# Side-chain swaps in a minibinder against a rhodanese domain-containing protein

The target, a rhodanese domain-containing protein from Pseudomonadota: MYFKKLGHILFFMMMMCFSVVSNAETVWIDVRSAVEHSIDNIEGDARISHDDIVAGVSEIFPDKNTDIRLYCRSGNRAGKAILALKDAGYTNVSNAGGINDARRERGLN

The starting minibinder, 75 residues long: ESLFEKYFKELFGDDDPETKQLLEEMKQYEPDFLDYLKEGGYIDGNGNVLVSEEELKKAAIEFMKMALKHYRKQQ

Co-folded model of the target and the binder:
């Protein structure tokens, strides 16, 4: 009786751990202006300006452990956005530099 | 006269009523214009010009063309 109950608990815990491993995808965010994004962008990437980054990311990606790589024209705006996100509790944010650097990293043209 | 107004007028002129109205509508992009120039190293955080007039003009006009294209897509 006690042994059967422990077995169900271990099975359920294994299923929950298995579920936690399922989401390894990096979220790429363009922190440039809407003007810049509308002219040239990486299809499928979110755009949230560096000034709005905390509010926008909090709404869309509430998990503070989300793997987020930011890019802008050359990396400066992305660097500022990272400081704001880290201050807001995001623990896995990084600077991908400019949009062309992000393309090179991802094997895009 | 702001840098935004200066380079808008250089590209589009300034005597036509339609152009004056376009300027007023495109002023919404002035904050983005300044951020673009700052990140590019053309101006500092206080708006001081850091490069030659020719380099600044080229970058400013590049942004104006992007902003006009963006503006027209929203019409």
């Amino acid at each position: 009786m006690y042994f059967k109950k422990l077995g169900h608990i271990l099975f359920f815990m294994m299923m929950m751990c298995f579920s936690v491993v399922s989401n390894a995808e990096t979220v790429w965010i363009d922190v440039r202006s809407a003007v810049e994004h509308s002219i040239d962008n990486i299809e499928g990437d979110a755009r949230i300006s560096h000034d709005d980054i905390v509010a926008g990311v909090s709404e869309i990606f509430p998990d503070k452990n989300t793997d987020i790589r930011l890019y802008c024209r050359s990396g400066n705006r992305a660097g500022k956005a990272i400081l704001a996100l880290k201050d807001a509790g995001y623990t896995n944010v990084s600077n991908a530099g400019g949009i062309n650097d992000a393309r090179r990293e991802r094997g895009l043209n | 006269e702001s840098l935004f107004e200066k380079y808008f007028k250089e590209l589009f002129g300034d005597d036509d009523p339609e152009t004056k109205q376009l300027l007023e509508e495109m002023k919404q992009y002035e904050p983005d214009f300044l951020d673009y120039l700052k990140e590019g190293g053309y101006i500092d955080g206080n708006g001081n010009v850091l490069v030659s007039e020719e380099e600044l003009k080229k970058a400013a006009i590049e942004f104006m063309k992007m902003a006009l294209k963006h503006y027209r897509k929203q019409q």

The site on the target includes a helix bearing Ala34, Val35, Glu36, Ser38 and Ile39, loop residues Ser33, His50 and Asp51, and a loop from Cys72 to Gly75 that leads into a helix bearing Asn76, Arg77 and Lys80.

All structures and binding effects here are computed predictions, not experimental findings. Each mutant is compared with the reference, the best design so far, which is initially the starting sequence.

## Mutant 1: Tyr42→Trp/Ala59→Asp

Introduced into the reference, Tyr42→Trp/Ala59→Asp produces a large gain in predicted binding. The starting design has no reliable placement on the target, but now Asp59, in binder helix 3, forms a salt bridge with target Arg73. Trp42, in a binder loop, only grazes that arginine. The charge pair is the likelier cause, although neither swap is tested alone. This mutant becomes the reference.

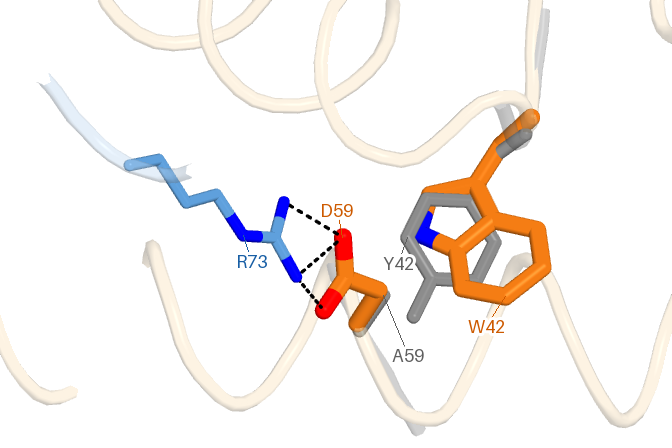
Tyr42→Trp/Ala59→Asp beside target Arg73, with old side chains gray, new ones orange and target residues blue. These views use one predicted model apiece and draw its polar contacts as dashes; some don't hold up in repeat predictions, and the text doesn't count them.

## Mutant 2: Met66→Tyr

Predicted affinity following Met66→Tyr turns out far lower. In the reference, Met66 of helix 3 rests against target Ile39; with tyrosine, no dependable complex emerges. A flexible methionine probably fits this hydrophobic contact better than a bulky, rigid ring, and it is retained.

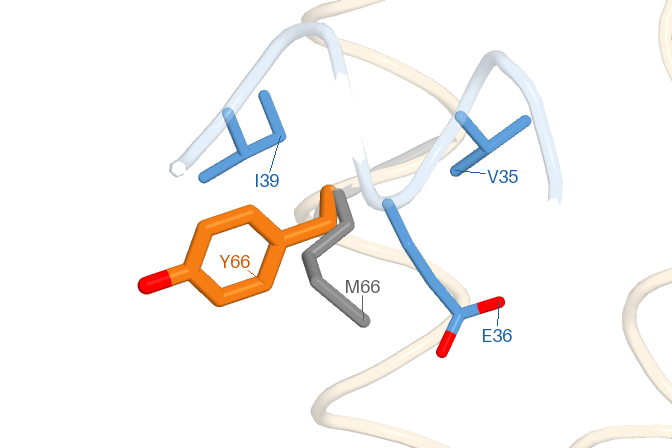
Met66→Tyr laid onto the reference pose, with target Val35, Glu36 and Ile39.

## Mutant 3: Asp35→Glu/Met66→Leu

Engineered into the reference, Asp35→Glu/Met66→Leu greatly loosens modelled binding and leaves the pose uncertain. Asp35, in binder helix 2, lies near the like charge of target Asp51, and glutamate keeps that charge. Branched leucine may fit target Ile39 less well than methionine does, but either swap could be responsible. Neither is kept.

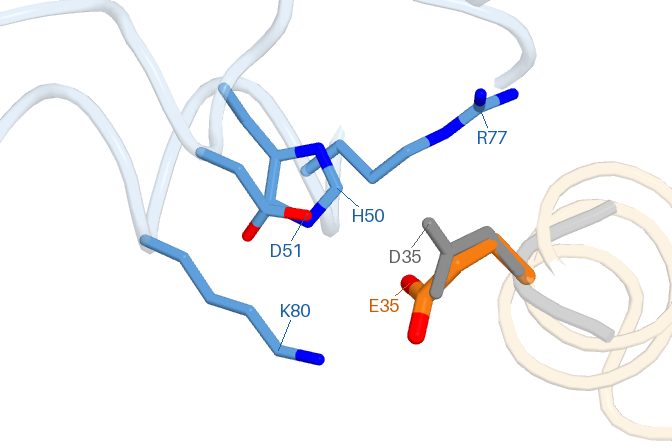
Asp35→Glu with target His50, Asp51, Arg77 and Lys80.

## Mutant 4: Glu39→Asn/Glu55→Thr

Glu39→Asn/Glu55→Thr produces a large loss in predicted binding and is set aside. Glu39, in binder helix 2, hydrogen-bonds to the target backbone from Arg73 to Asn76 and to the Ser74 side chain, and forms a salt bridge with target Arg77. Binder Glu55, in helix 3, makes no lasting contact. The mutant cannot be placed reliably, most plausibly because position 39 loses its carboxylate.

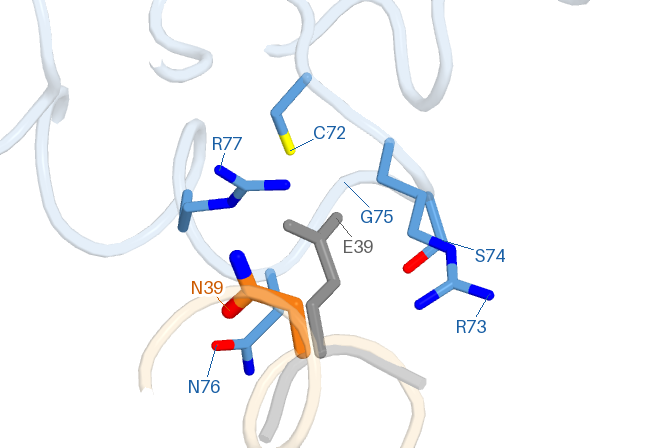
Glu39→Asn laid onto the reference pose, with target Cys72 through Arg77.

## Mutant 5: Asp35→Ala/Lys73→Ile

Computed affinity following Asp35→Ala/Lys73→Ile is far lower, with no settled pose, so the reference stands. Alanine removes a negative charge near target Asp51, which might seem helpful. Isoleucine, however, cannot make the hydrogen bond that binder Lys73, in helix 3, donates to the backbone of target Ser38. The two effects cannot be separated.

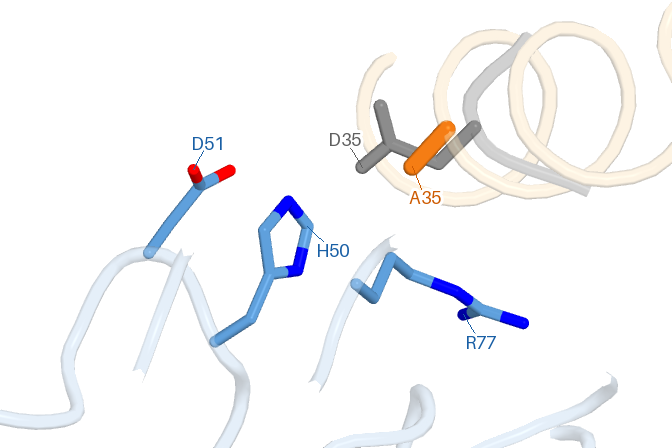
Asp35→Ala with target His50, Asp51 and Arg77.

## Mutant 6: Glu39→Asp

The Glu39→Asp swap tightens predicted binding and is carried forward. Aspartate keeps the salt bridge to target Arg77 and the hydrogen bonds to target Ser74 and the backbone of Arg73 and Asn76. Its own backbone now also bonds to Ser74. Although some other loop contacts lapse, the shorter side chain may draw helix 2 closer while preserving the charge.

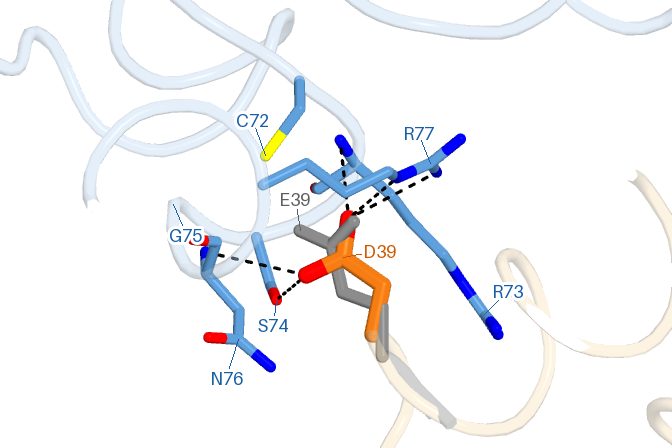
Glu39→Asp with target Cys72 through Arg77.

## Mutant 7: Tyr36→Asp

Introduced into the reference, Tyr36→Asp produces a large loss in modelled binding. Tyr36, in binder helix 2, lies against target Glu36 and Arg73, and its backbone hydrogen-bonds to that arginine. Aspartate yields no trustworthy pose, presumably because it removes the ring and brings a negative charge toward target Glu36. Tyrosine stays.

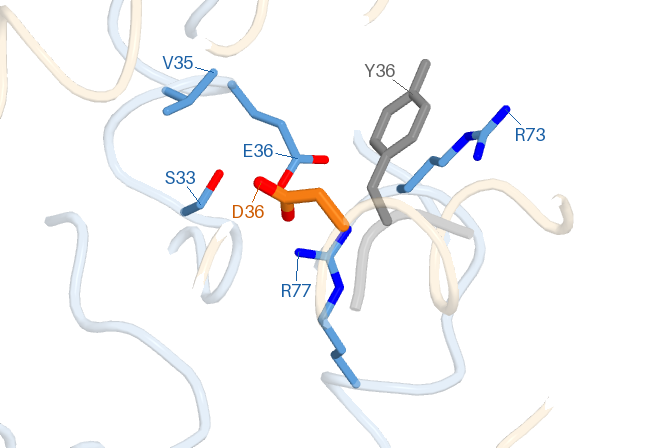
Tyr36→Asp laid onto the reference pose, with target residues including Glu36 and Arg73.

## Mutant 8: Lys38→Tyr/Asp39→Thr

Predicted affinity following Lys38→Tyr/Asp39→Thr turns out far lower, and both swaps are dropped. Binder Lys38, in helix 2, only brushes target Asn76, whereas binder Asp39 holds the target loop and Arg77. Neutral threonine cannot form that salt bridge, which may explain why the binder no longer has a defined position.

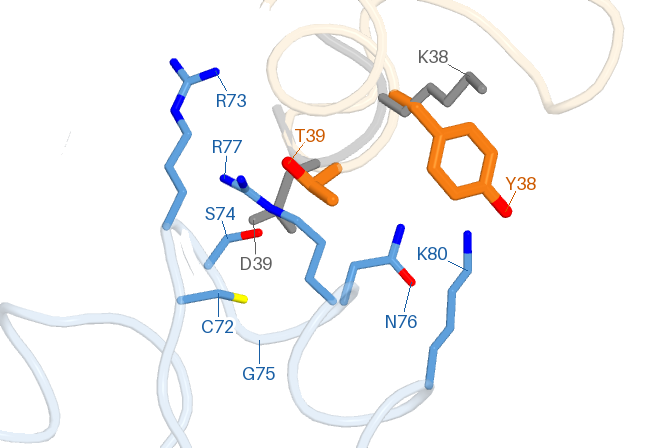
Lys38→Tyr/Asp39→Thr laid onto the reference pose, with target Cys72 through Arg77 and Lys80.

## Mutant 9: Asp39→Glu/Asp59→Ile

Engineered into the reference, Asp39→Glu/Asp59→Ile greatly loosens computed binding and leaves the complex unresolved. Glutamate reverses the favorable swap of mutant 6 at the target loop, and isoleucine cannot pair with target Arg73. Since Glu39 supports a clear pose in mutant 1, the missing salt bridge probably contributes. Both aspartates remain.

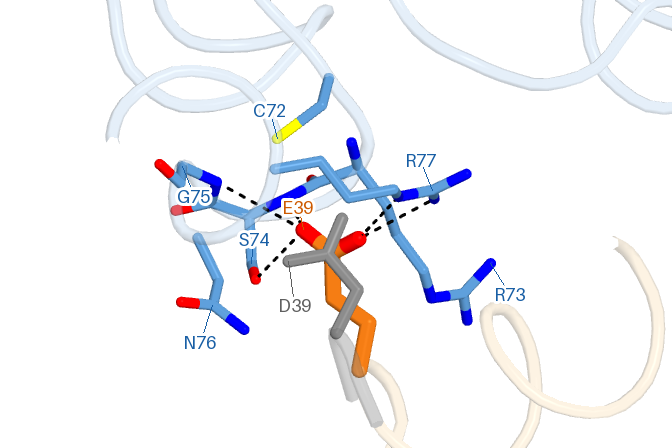
Asp39→Glu with target Cys72 through Arg77.

## Mutant 10: Gly45→Glu/Lys69→Ala

Gly45→Glu/Lys69→Ala produces a gain in predicted binding and becomes the reference. Gly45, in a binder loop, has no persistent partner, but glutamate reaches target Lys80 to form a salt bridge. In helix 3, Lys69 leans on target Ile39, which alanine scarcely reaches. The added charge pair is a plausible cause, though removing a lysine may also help at this largely basic site.

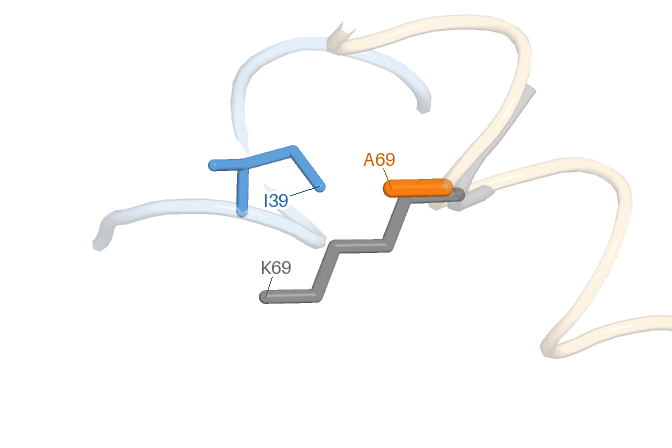
Lys69→Ala with target Ile39.

## Mutant 11: Asp59→Thr/Met66→Pro

Modelled affinity following Asp59→Thr/Met66→Pro is far lower, and the reference stands. Threonine trades the salt bridge with target Arg73 for a glancing contact. Proline still meets target Ile39, but binder His70 and Lys73 lose their hydrogen bonds to target Ser38, suggesting that proline distorts helix 3. New packing of binder Trp42 on target Arg73, and of binder Ala67 on target Val35, does not compensate.

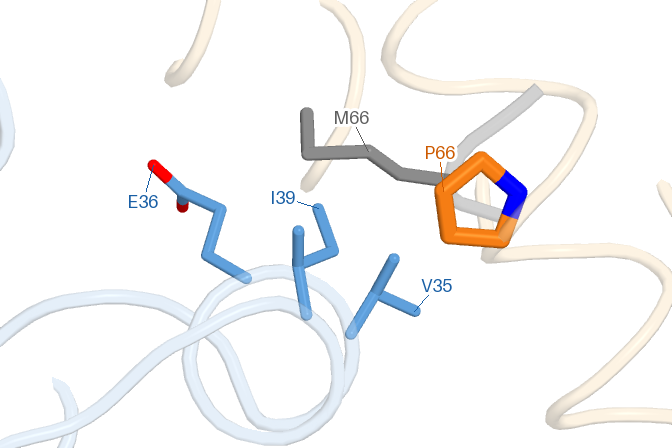
Met66→Pro with target Val35, Glu36 and Ile39.

## Mutant 12: Tyr29→Arg/Asp39→Leu

The Tyr29→Arg/Asp39→Leu pair sharply loosens predicted binding, gives no credible pose and is discarded. Tyr29, in binder helix 2, covers target Val35, a nonpolar partner ill suited to arginine. Leucine's side chain can replace neither aspartate's hydrogen bonds to the target loop nor its salt bridge. Both swaps may contribute.

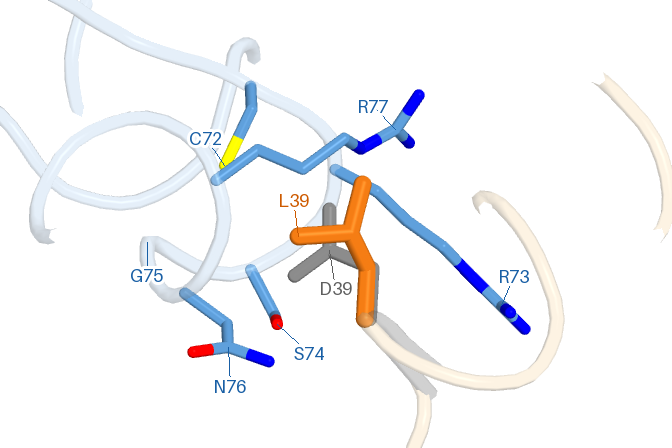
Asp39→Leu laid onto the reference pose, with target Cys72 through Arg77.

## Mutant 13: Tyr36→Leu

Introduced into the reference, Tyr36→Leu produces a large loss in computed binding, and the placement becomes uncertain. Leucine is hydrophobic but lacks the flat face that tyrosine presents to target Glu36 and Arg73. Hydrophobicity alone thus appears insufficient, and tyrosine is kept.

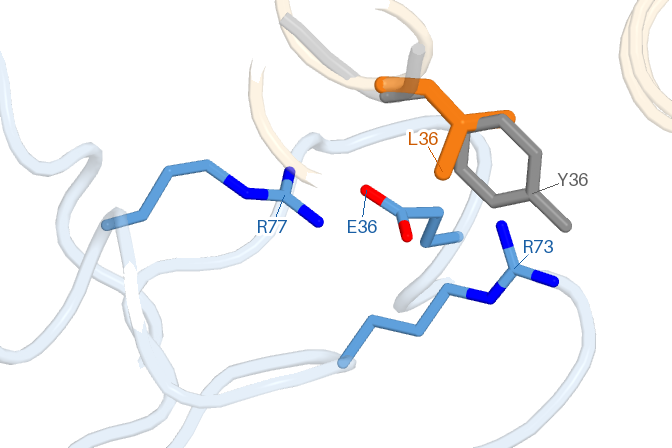
Tyr36→Leu with target Glu36, Arg73 and Arg77.

## Mutant 14: Tyr36→His

Predicted affinity following Tyr36→His turns out lower, so the reference is unchanged. Histidine preserves the packing and the backbone hydrogen bond, and adds side-chain hydrogen bonds to target Glu36 and Arg73. These contacts do not explain the loss. It is milder than with aspartate or leucine, however, which suggests a preference for an aromatic ring.

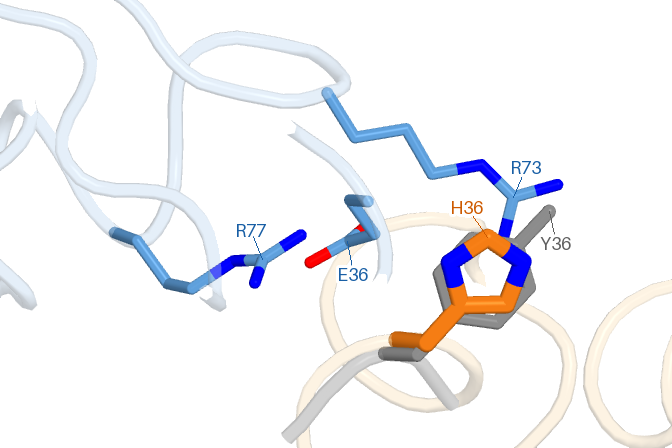
Tyr36→His with target Glu36, Arg73 and Arg77.

## Mutant 15: Asp59→Gln

Engineered into the reference, Asp59→Gln loosens modelled binding and is not kept. The salt bridge with target Arg73 dwindles to a faint contact, and binder Tyr36 now bonds to that arginine through its side chain instead of its backbone. This single swap suggests that position 59 needs a negative charge, beyond mere polarity.

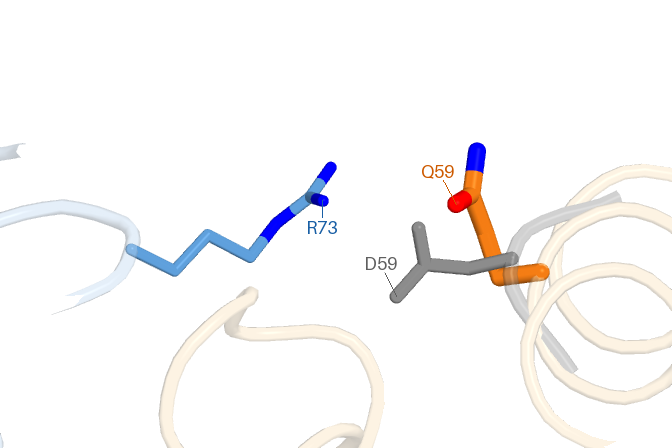
Asp59→Gln with target Arg73.

## Mutant 16: Trp42→Ser/Lys73→Arg

Trp42→Ser/Lys73→Arg produces a large gain in predicted binding and becomes the reference. Serine gives up tryptophan's marginal contact with target Arg73. The binder's own new Arg73 bonds to the backbone of target Ser38, as lysine does. Meanwhile, binder Asp39 gains a hydrogen bond to the backbone of target Ser74 and packing against target Asn76. The binder may seat better, but the contacts at the swapped positions do not account for so large a gain, and neither swap can be credited alone.

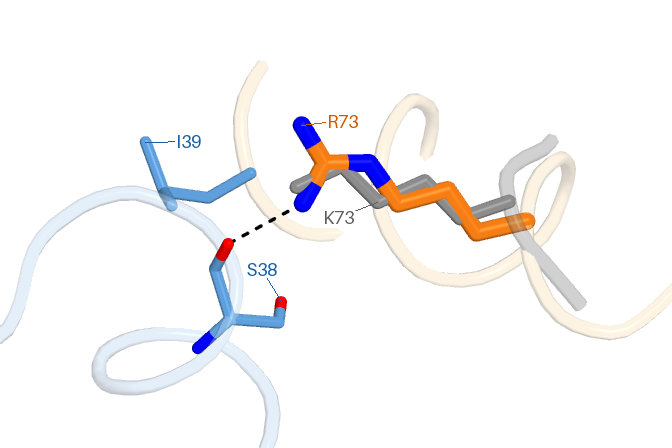
Binder Lys73→Arg with target Ser38 and Ile39.

## Mutant 17: Asp35→Asn/His70→Glu

Computed affinity following Asp35→Asn/His70→Glu is far lower, and neither swap is retained. Asparagine keeps aspartate's packing on target His50 without the like charge near target Asp51. His70, in binder helix 3, nestles against target Ala34, Val35 and Ser38; glutamate keeps its hydrogen bond to Ser38 but packs only against Val35. Binder Arg73 also loses its bond to Ser38. Weakened contact at this end of helix 3 is the likelier cause.

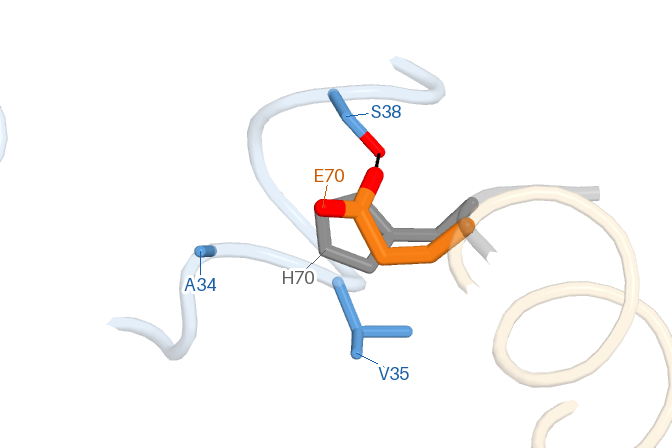
His70→Glu with target Ala34, Val35 and Ser38.

## Mutant 18: Asp35→Lys/Asp39→Glu

The Asp35→Lys/Asp39→Glu pair greatly loosens predicted binding and leaves no convincing pose, so the reference stands. Lysine could in principle pair with target Asp51, but might also be repelled by target Arg77. Glutamate restores the longer, less favored acid at the target loop. Their separate contributions are unknown.

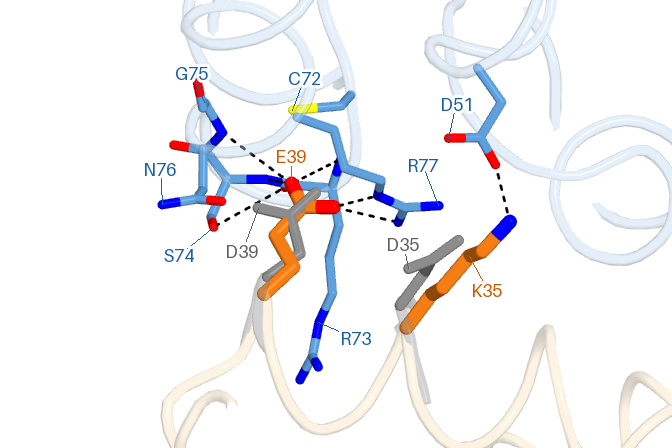
Asp35→Lys/Asp39→Glu with target Asp51 and Cys72 through Arg77.

## Mutant 19: Tyr36→Leu/Phe63→Ile

Introduced into the reference, Tyr36→Leu/Phe63→Ile produces a large loss in modelled binding and is rejected. Leucine removes the ring facing target Glu36 and Arg73, while isoleucine replaces a helix 3 ring that rests on target Val35. No reliable pose remains, but Tyr36→Leu alone has that effect in mutant 13, so little can be inferred about position 63.

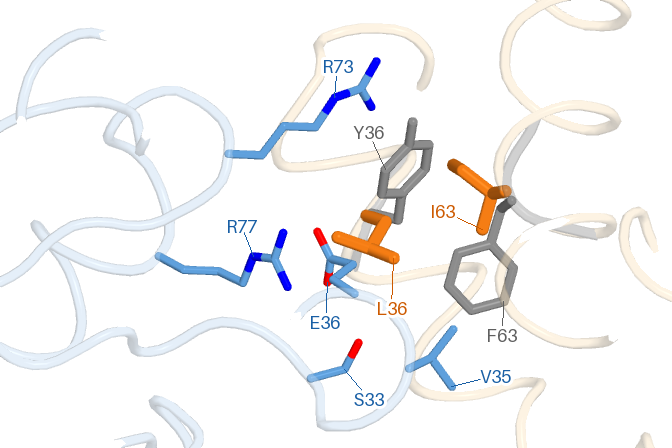
Tyr36→Leu/Phe63→Ile laid onto the reference pose, with target residues including Val35, Glu36 and Arg73.

## What the predictions favor

Mutant 16 is the best design overall, with a confidently modelled interface and far better predicted binding than the start. It carries Glu39→Asp/Tyr42→Ser/Gly45→Glu/Ala59→Asp/Lys69→Ala/Lys73→Arg.

Its sequence: ESLFEKYFKELFGDDDPETKQLLEEMKQYEPDFLDYLKDGGSIDENGNVLVSEEELKKDAIEFMKMALAHYRRQQ

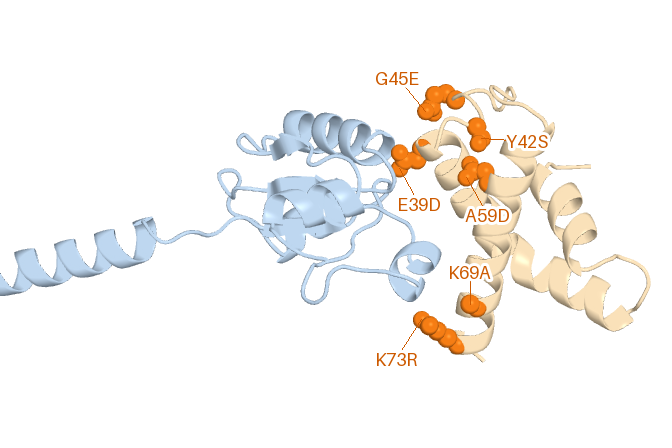
The whole final complex, with the target pale blue, the binder pale orange and side chains that differ from the start as orange spheres.

The predictions favor acidic side chains facing the target's basic residues. Binder position 39 is central, with aspartate preferred over glutamate for engaging the target loop and Arg77. Binder Asp59 pairs with target Arg73, and binder Glu45 with target Lys80, although the latter swap is never tested alone.

They also favor an aromatic ring at binder position 36, with tyrosine the best of those tried, and a flexible methionine at 66 against target Ile39. Binder His70 and a long, basic hydrogen-bond donor at 73 hold target Ser38, while binder Tyr29 and Phe63 cover target Val35; the evidence for these comes only from contacts and paired swaps. Small residues suffice at binder positions 42 and 69.

On the same predictions, it is best to avoid neutral residues at binder positions 39 and 59, nonaromatic ones at 36, and tyrosine or proline at 66. Binder Asp35 also calls for caution: despite the like charge nearby, every mutant that replaces it fares far worse, though always alongside another swap.